Biochemist: The target is the nucleotide exchange factor GrpE: MADTQPIMIEVGAGELIDKITILNIKSERMSDEAKLKNVRHELGVLSAARDAALEDTAELQKLTAALKEVNEALWVIEDDIRECERDKDFGEKFVALARAVYVTNDKRAALKKDINLETGATIVEEKSYTEFD

The starting minibinder is: SFSFTKEERAELRPVLEQLREKYPEYNIEGLIKSLDNPEDAAGYMFMVYRMAEFIGALAGEDLDLDFDDFEKNPRSFFSRLMRFLRRLLRRRQ

Folding the sequences together gives this model.
């Protein structure tokens, strides 16, 4: 079978789970059916990759839920920033929201790292043994 | 810590003050107040970028500057952002 595959880039489990949580949020909050069709398709593809590559431990479930909450907070912060922009107001509220983006992204990065640690030995070991040959 | 150097912030301040006068329909006092405030240093480049992009778009000027370029070359990013801001100042309305 002549498969045309995309360029494969090794990513940590944290990046994969982060994308899945964002797609879940999009599927819950968007109303454009054409965009939702694309979101659901990508969610299906990435969810299948997660299920094939990662053991679904209780700790991973906990970290995934926490990461989704952080991404939900970022979604709301971005909506509020856009409201400030529509009001032509780059005042104290805008500044506080922009600071919140960076603080919340620090939490997001820490959770992605924790997911990598929870799952990283499984993914890294398979890649290492494959390349050892 | 500050994304822009002390020298860059000193260059930016008068430009922001002039932008406040040229585009009085926008409240940018928060950006001016936050310029040298360590508590606002995280994300300050993002604040200026979003303001410039938004004001530029409504003024009919496209900011041809990718936010991701900041990590690659912060000094070049600052110079390009300043050129765009000064273009907004020279624009006839």
């Amino acid at each position: 079978m002549a498969d045309t595959q995309p360029i494969m880039i090794e990513v940590g489990a944290g990046e994969l789970i982060d994308k899945i949580t964002i797609l879940n949020i999009k599927s819950e909050r968007m109303s454009d059916e054409a965009k939702l069709k694309n979101v659901r398709h990508e969610l299906g593809v990435l969810s299948a990759a997660r299920d094939a590559a990662l053991e679904d431990t209780a700790e991973l479930q906990k970290l995934t839920a926490a990461l989704k909450e952080v991404n939900e907070a970022l979604w709301v912060i971005e909506d509020d920033i856009r409201e400030c922009e529509r009001d032509k107001d780059f005042g104290e509220k805008f500044v506080a929201l922009a600071r919140a983006v960076y603080v919340t992204n620090d939490k997001r990065a820490a959770l992605k790292k924790d997911i990598n640690l929870e799952t990283g030995a499984t993914i890294v070991e398979e890649k290492s043994y494959t390349e050892f040959d | 810590s500050f994304s822009f150097t002390k020298e860059e912030r000193a260059e930016l301040r008068p430009v922001l003050e002039q932008l406040r006068e040229k585009y009085p329909e926008y409240n940018i006092e928060g950006l001016i107040k936050s310029l040298d405030n360590p508590e606002d240093a995280a994300g300050y480049m993002f604040m200026v970028y979003r303001m410039a992009e938004f004001i530029g778009a409504l003024a009919g000027e496209d900011l041809d500057l990718d936010f991701d370029d900041f990590e690659k070359n912060p000094r070049s990013f600052f110079s390009r952002l300043m050129r765009f801001l000064r273009r907004l100042l020279r624009r006839r309305q």

Structural biologist: Every structure and binding outcome here is computed rather than measured.

Biochemist: The first step swaps L31F into the binder. Keep or toss?

Structural biologist: Toss; predicted binding worsens sharply. Leu31, in the binder's second helix, rests against the target's Phe90 and Phe94. The variant has no reliable docked position, so its contacts are unknown. A rigid ring may be too bulky for the space leucine fills.

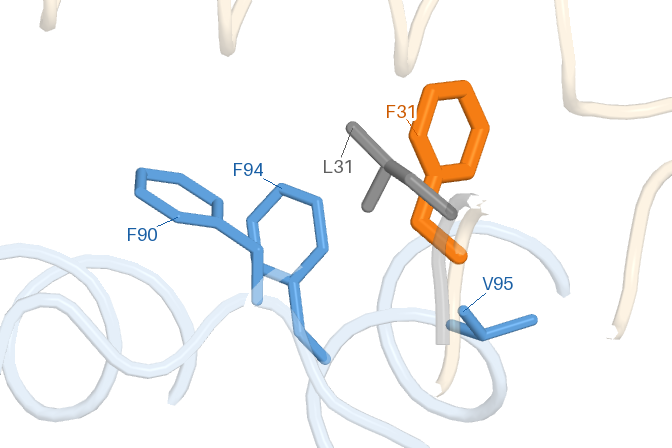
L31F is shown with the old side chain in gray, the new one in orange, and target Phe90, Phe94 and Val95 in blue. Here and below, any dashes link polar atoms that lie close in one sampled model; a bond that most other predictions lack is treated as absent in the text.

Biochemist: Does R50Y retain, exceed or fall short of the starting design's binding?

Structural biologist: It falls far short in the prediction. Arg50, in the binder's third helix, forms salt bridges with target Glu78 and Glu85 and leans on Phe94, though it also lies near the positive Arg82. With tyrosine, the binder cannot be placed with confidence. This acidic patch probably needs a positive partner.

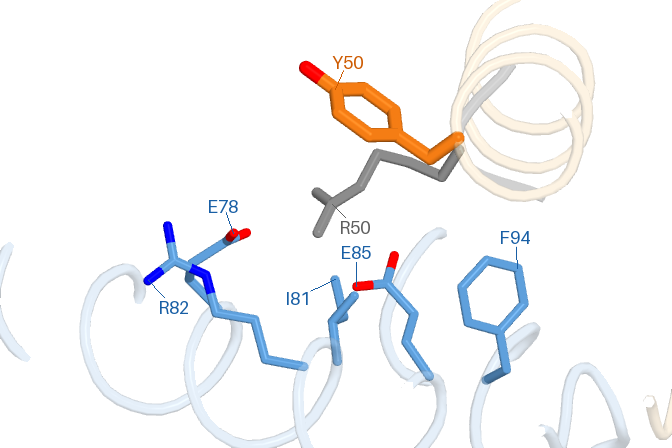
R50Y is laid onto the earlier design's pose beside target Glu78, Ile81, Arg82, Glu85 and Phe94.

Biochemist: Where does N27Q together with R50E belong: stronger binder, weaker binder or no change?

Structural biologist: A much weaker binder, as modelled, with no dependable bound arrangement. The binder's loop residue Asn27 normally makes backbone hydrogen bonds with target Lys88 and Phe90 and also hydrogen-bonds to Asp89. Glutamate at binder position 50 would face the target's Glu78 and Glu85, so repulsion is plausible, but neither swap is tested alone.

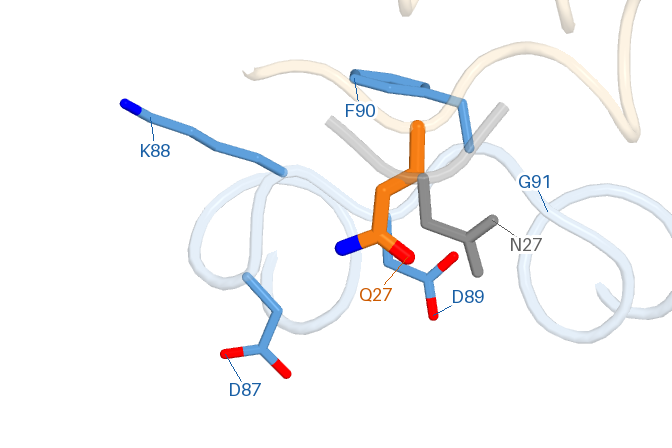
N27Q appears beside the target stretch from Asp87 to Gly91.

Biochemist: How does Y26M alter the way the binder recognises the target?

Structural biologist: Predicted recognition worsens. The binder's loop residue Tyr26 lies against target Lys88. Methionine keeps that contact and reaches Phe90 too, but the salt bridge from binder Asp40 to target Arg99 disappears. A flat ring may support the lysine's hydrocarbon stem better than a flexible chain does.

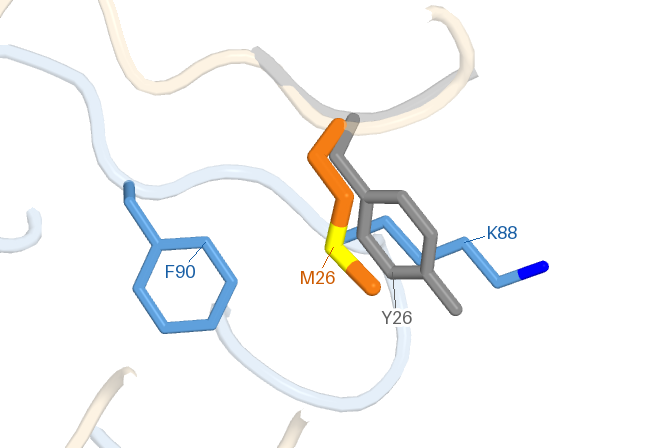
Y26M is drawn with target Lys88 and Phe90.

Biochemist: Is I55M one to keep or toss?

Structural biologist: Keep; computed binding improves, making this the current lead. Neither isoleucine nor methionine at this third-helix position touches the target consistently. Elsewhere, binder Met47 gains contact with target Arg99, and binder Phe67 with target Tyr102. The benefit may be indirect, through a shift in how the binder's helices settle.

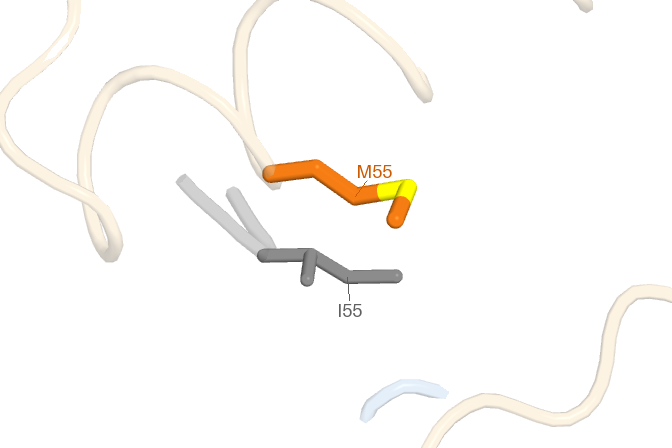
I55M is shown with no target residue near enough to draw.

Biochemist: Does G43E match the current lead, beat it or fall short?

Structural biologist: It roughly matches it in predicted binding, so it isn't carried forward. Gly43, in the binder's third helix, only grazes target Tyr102. Glutamate packs against Tyr102 and Arg99 and forms a salt bridge with that arginine. The cost of stripping water from the charges may offset the new contacts.

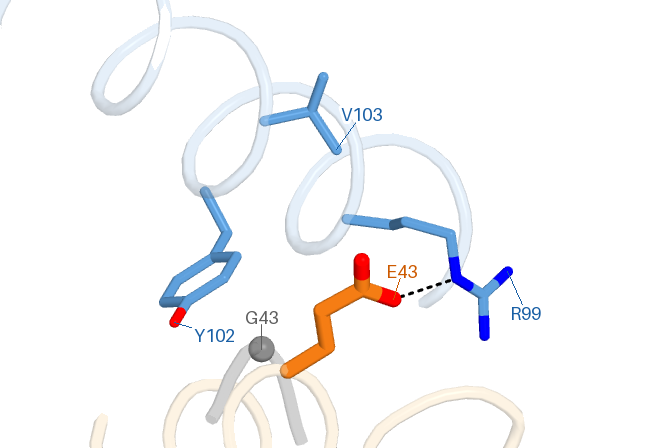
G43E appears with target Arg99, Tyr102 and Val103.

Biochemist: Does M47A give a stronger binder, a weaker one or no change?

Structural biologist: A stronger one by prediction, and it joins I55M in the current lead. Met47, in the third helix, contacts target Phe94, Val95, Ala98 and Arg99, whereas alanine just brushes Phe94 and Ala98. However, binder Leu31 now reaches target Val95, and binder Glu71 hydrogen-bonds to target Tyr102. Removing bulk may let the surrounding surfaces fit together better.

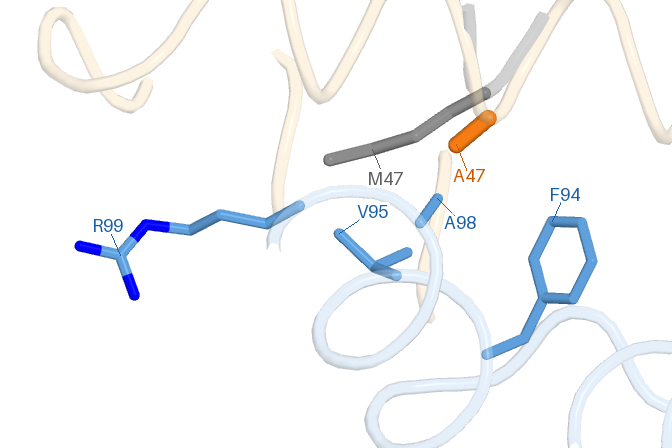
M47A is shown against target Phe94, Val95, Ala98 and Arg99.

Biochemist: What does A59L do to recognition?

Structural biologist: Modelled recognition is essentially unchanged, and the current lead stands. Neither alanine nor leucine at this third-helix site makes lasting contact with the target, so the added hydrophobic surface presumably has nothing there to engage.

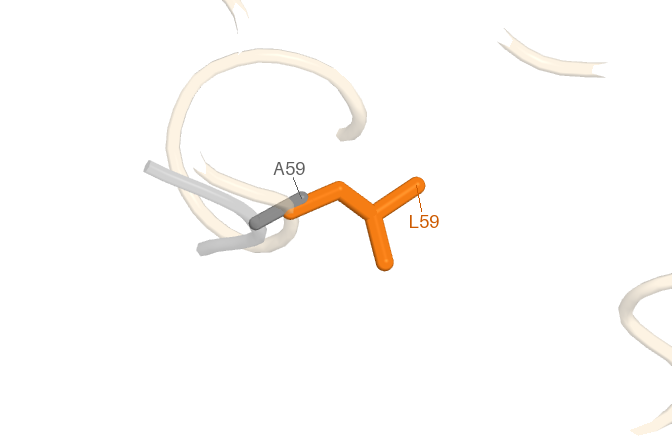
A59L is shown without target residues, as none lies close enough.

Biochemist: Keep or toss E25T?

Structural biologist: Either; expected binding is about the same, so Glu25 stays. This binder loop residue rests on target Lys88, and threonine replaces that packing with a hydrogen bond. Binder Asp40 also loses its salt bridge to target Arg99, which suggests that the bridge is dispensable or that the new bond compensates.

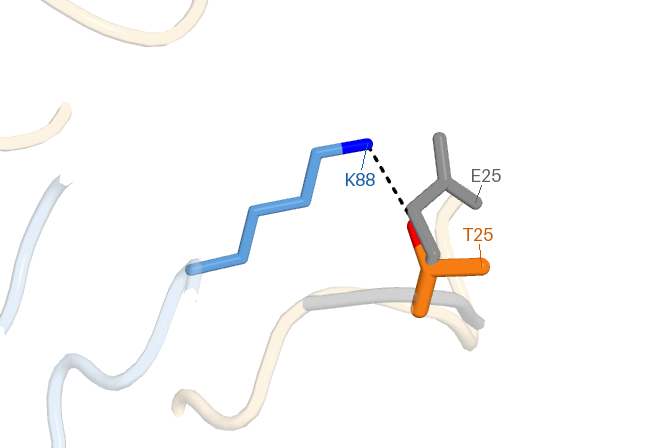
E25T is drawn next to target Lys88.

Biochemist: Does Y26D retain the current lead's binding, exceed it or fall short?

Structural biologist: It is predicted to fall short. In the current lead, Tyr26 touches both Lys88 and Phe90 of the target, and aspartate does too. But binder Asn27 stops packing against target Asp89, and binder Asp40 loses its bridge to target Arg99. A short, charged group seems a poor substitute for the ring, even beside a lysine.

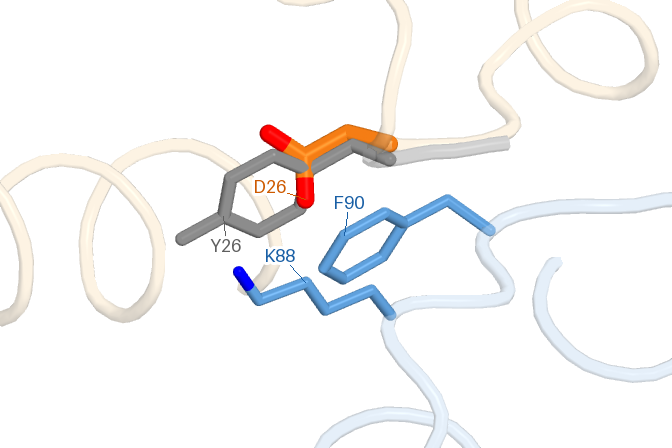
Y26D appears alongside target Lys88 and Phe90.

Biochemist: How would you sort L31Y: stronger, weaker or no change?

Structural biologist: Far weaker, according to the prediction. Binder Leu31 contacts target Phe90 and Val95 in the current lead. Tyrosine keeps both and adds Phe94, but the hydrogen bond from binder Glu71 to target Tyr102 is lost. Since phenylalanine also fares badly here, I infer that a large ring disturbs the fit, even when it touches more of the target.

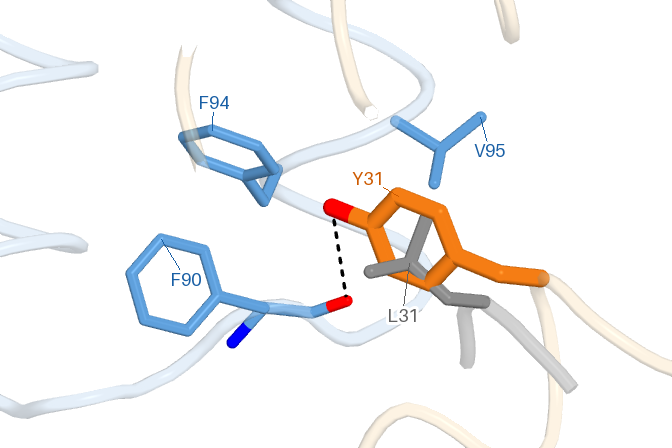
L31Y is shown among target Phe90, Phe94 and Val95.

Biochemist: How does F54H affect recognition?

Structural biologist: Computed recognition stays about level, so the current lead keeps Phe54. This third-helix residue lies against target Glu85 and Phe90. Histidine preserves those contacts and adds a hydrogen bond to the backbone of Glu85. That bond may make up for a smaller, less hydrophobic ring.

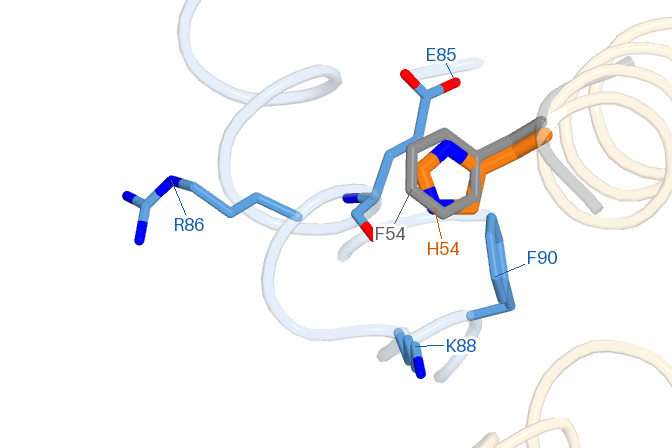
F54H is drawn with target Glu85, Arg86, Lys88 and Phe90.

Biochemist: Would you keep or toss Y26E?

Structural biologist: Toss; modelled binding worsens. Glutamate in this binder loop touches target Lys88 and Phe90 just as tyrosine does, so the contacts don't explain the drop. Methionine, aspartate and glutamate all lose ground, which suggests that tyrosine's shape matters, perhaps for organising the loop.

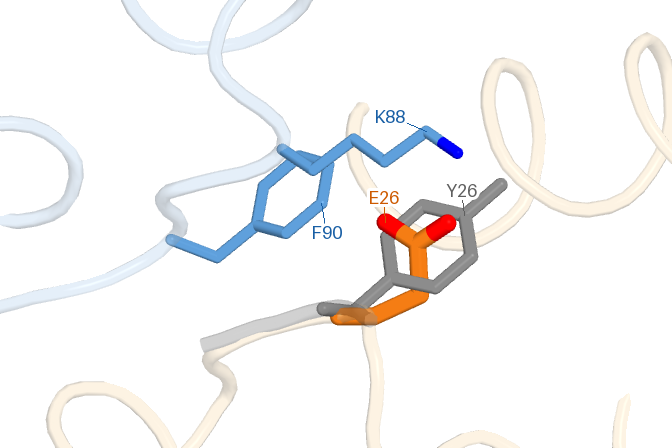
Y26E is shown beside target Lys88 and Phe90.

Biochemist: With Y26E and F67Y together, is binding retained, raised or reduced?

Structural biologist: Greatly reduced, in the prediction. Binder Glu26 still meets target Lys88 and Phe90, but Tyr67, in the binder's fourth helix, loses phenylalanine's steady contact with target Tyr102. Binder Glu71 no longer hydrogen-bonds to that tyrosine, and binder Glu25 and Asn27 lose their packing against target Lys88 and Asp89, respectively. The drop exceeds that of Y26E alone, so the added hydroxyl probably does harm, at least in this pairing.

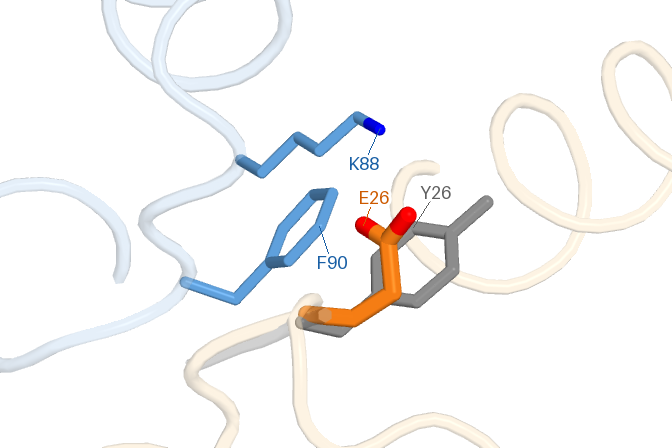
The Y26E swap of this pair appears with target Lys88 and Phe90.

Biochemist: Which bin does E25Q go in: stronger, weaker or no change?

Structural biologist: No appreciable change in predicted binding, and the current lead stays. Glutamine in the binder's loop rests on target Lys88 as glutamate does. Together with the threonine result, this suggests that position 25 needs no negative charge.

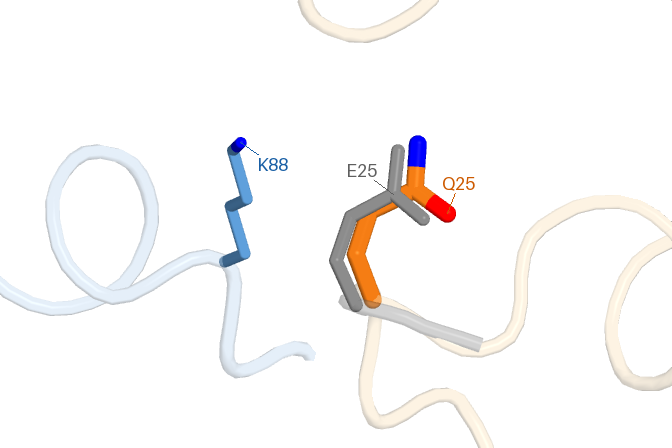
E25Q is pictured with target Lys88.

Biochemist: How do G43E and F46Y together alter recognition?

Structural biologist: Predicted recognition improves, and both third-helix swaps enter the current lead. Binder Gly43 only skims target Ala98, Arg99 and Tyr102, whereas glutamate packs against Arg99, Tyr102 and Val103 and forms a salt bridge with Arg99. Binder Tyr46 keeps phenylalanine's contacts with target Ala98 and Val101 and adds Tyr102.

Meanwhile, binder Asp40 trades its packing and salt bridge with target Arg99 for a backbone hydrogen bond, and binder Arg50 gains packing against target Ile81 and Glu85. G43E alone is neutral in an earlier lead, and F46Y is never tried alone, so the gain could come from either swap in this setting or from their cooperation.

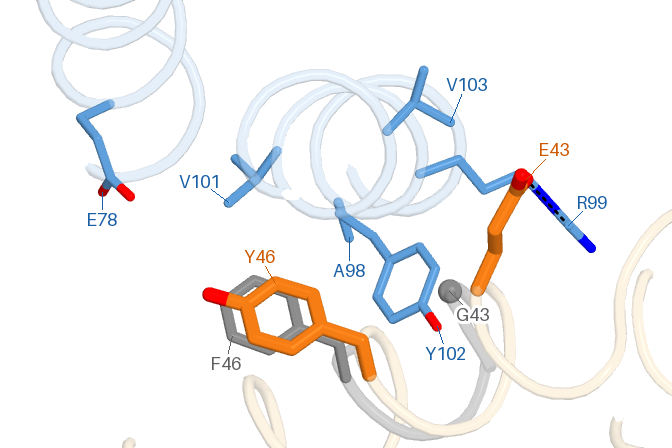
G43E and F46Y are shown with target Glu78, Ala98, Arg99, Val101, Tyr102 and Val103.

Biochemist: Which design comes out best overall?

Structural biologist: The one carrying G43E, F46Y, M47A and I55M. It is predicted to bind far better than the start, and its interface is modelled with confidence.

Its sequence is: SFSFTKEERAELRPVLEQLREKYPEYNIEGLIKSLDNPEDAAEYMYAVYRMAEFMGALAGEDLDLDFDDFEKNPRSFFSRLMRFLRRLLRRRQ

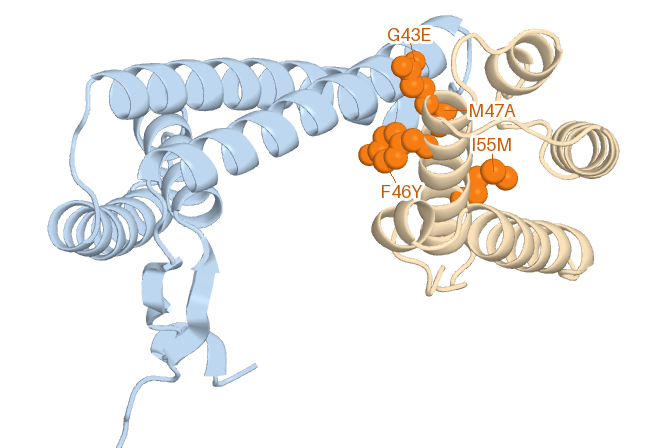
The whole final complex has the target in pale blue and the binder in pale orange, with side chains that differ from the start as orange spheres.

Biochemist: So what does this target want from a binder?

Structural biologist: The predictions favor a snug hydrophobic fit with well-placed polar partners. Around the target loop from Lys88 to Phe90, the best design uses backbone hydrogen bonds from binder Asn27 and packing from binder Tyr26, Ile28, Met51 and Phe54. Position 25 tolerates neutral polar side chains, and position 54 accepts histidine. Near target Phe94 and Val95, modest size is preferred, with leucine at binder position 31 and alanine at 47. Arginine at 50 complements target Glu78 and Glu85.

Around target Arg99 and Tyr102, the predictions favor binder Glu43 and Tyr46 together, supported by the ring of Phe67 and a hydrogen bond from Glu71. Binder Met55 appears to help from outside the interface. They argue against aromatic rings at 31, giving up the positive charge at 50, methionine or acidic residues at 26 and, more tentatively, tyrosine at 67.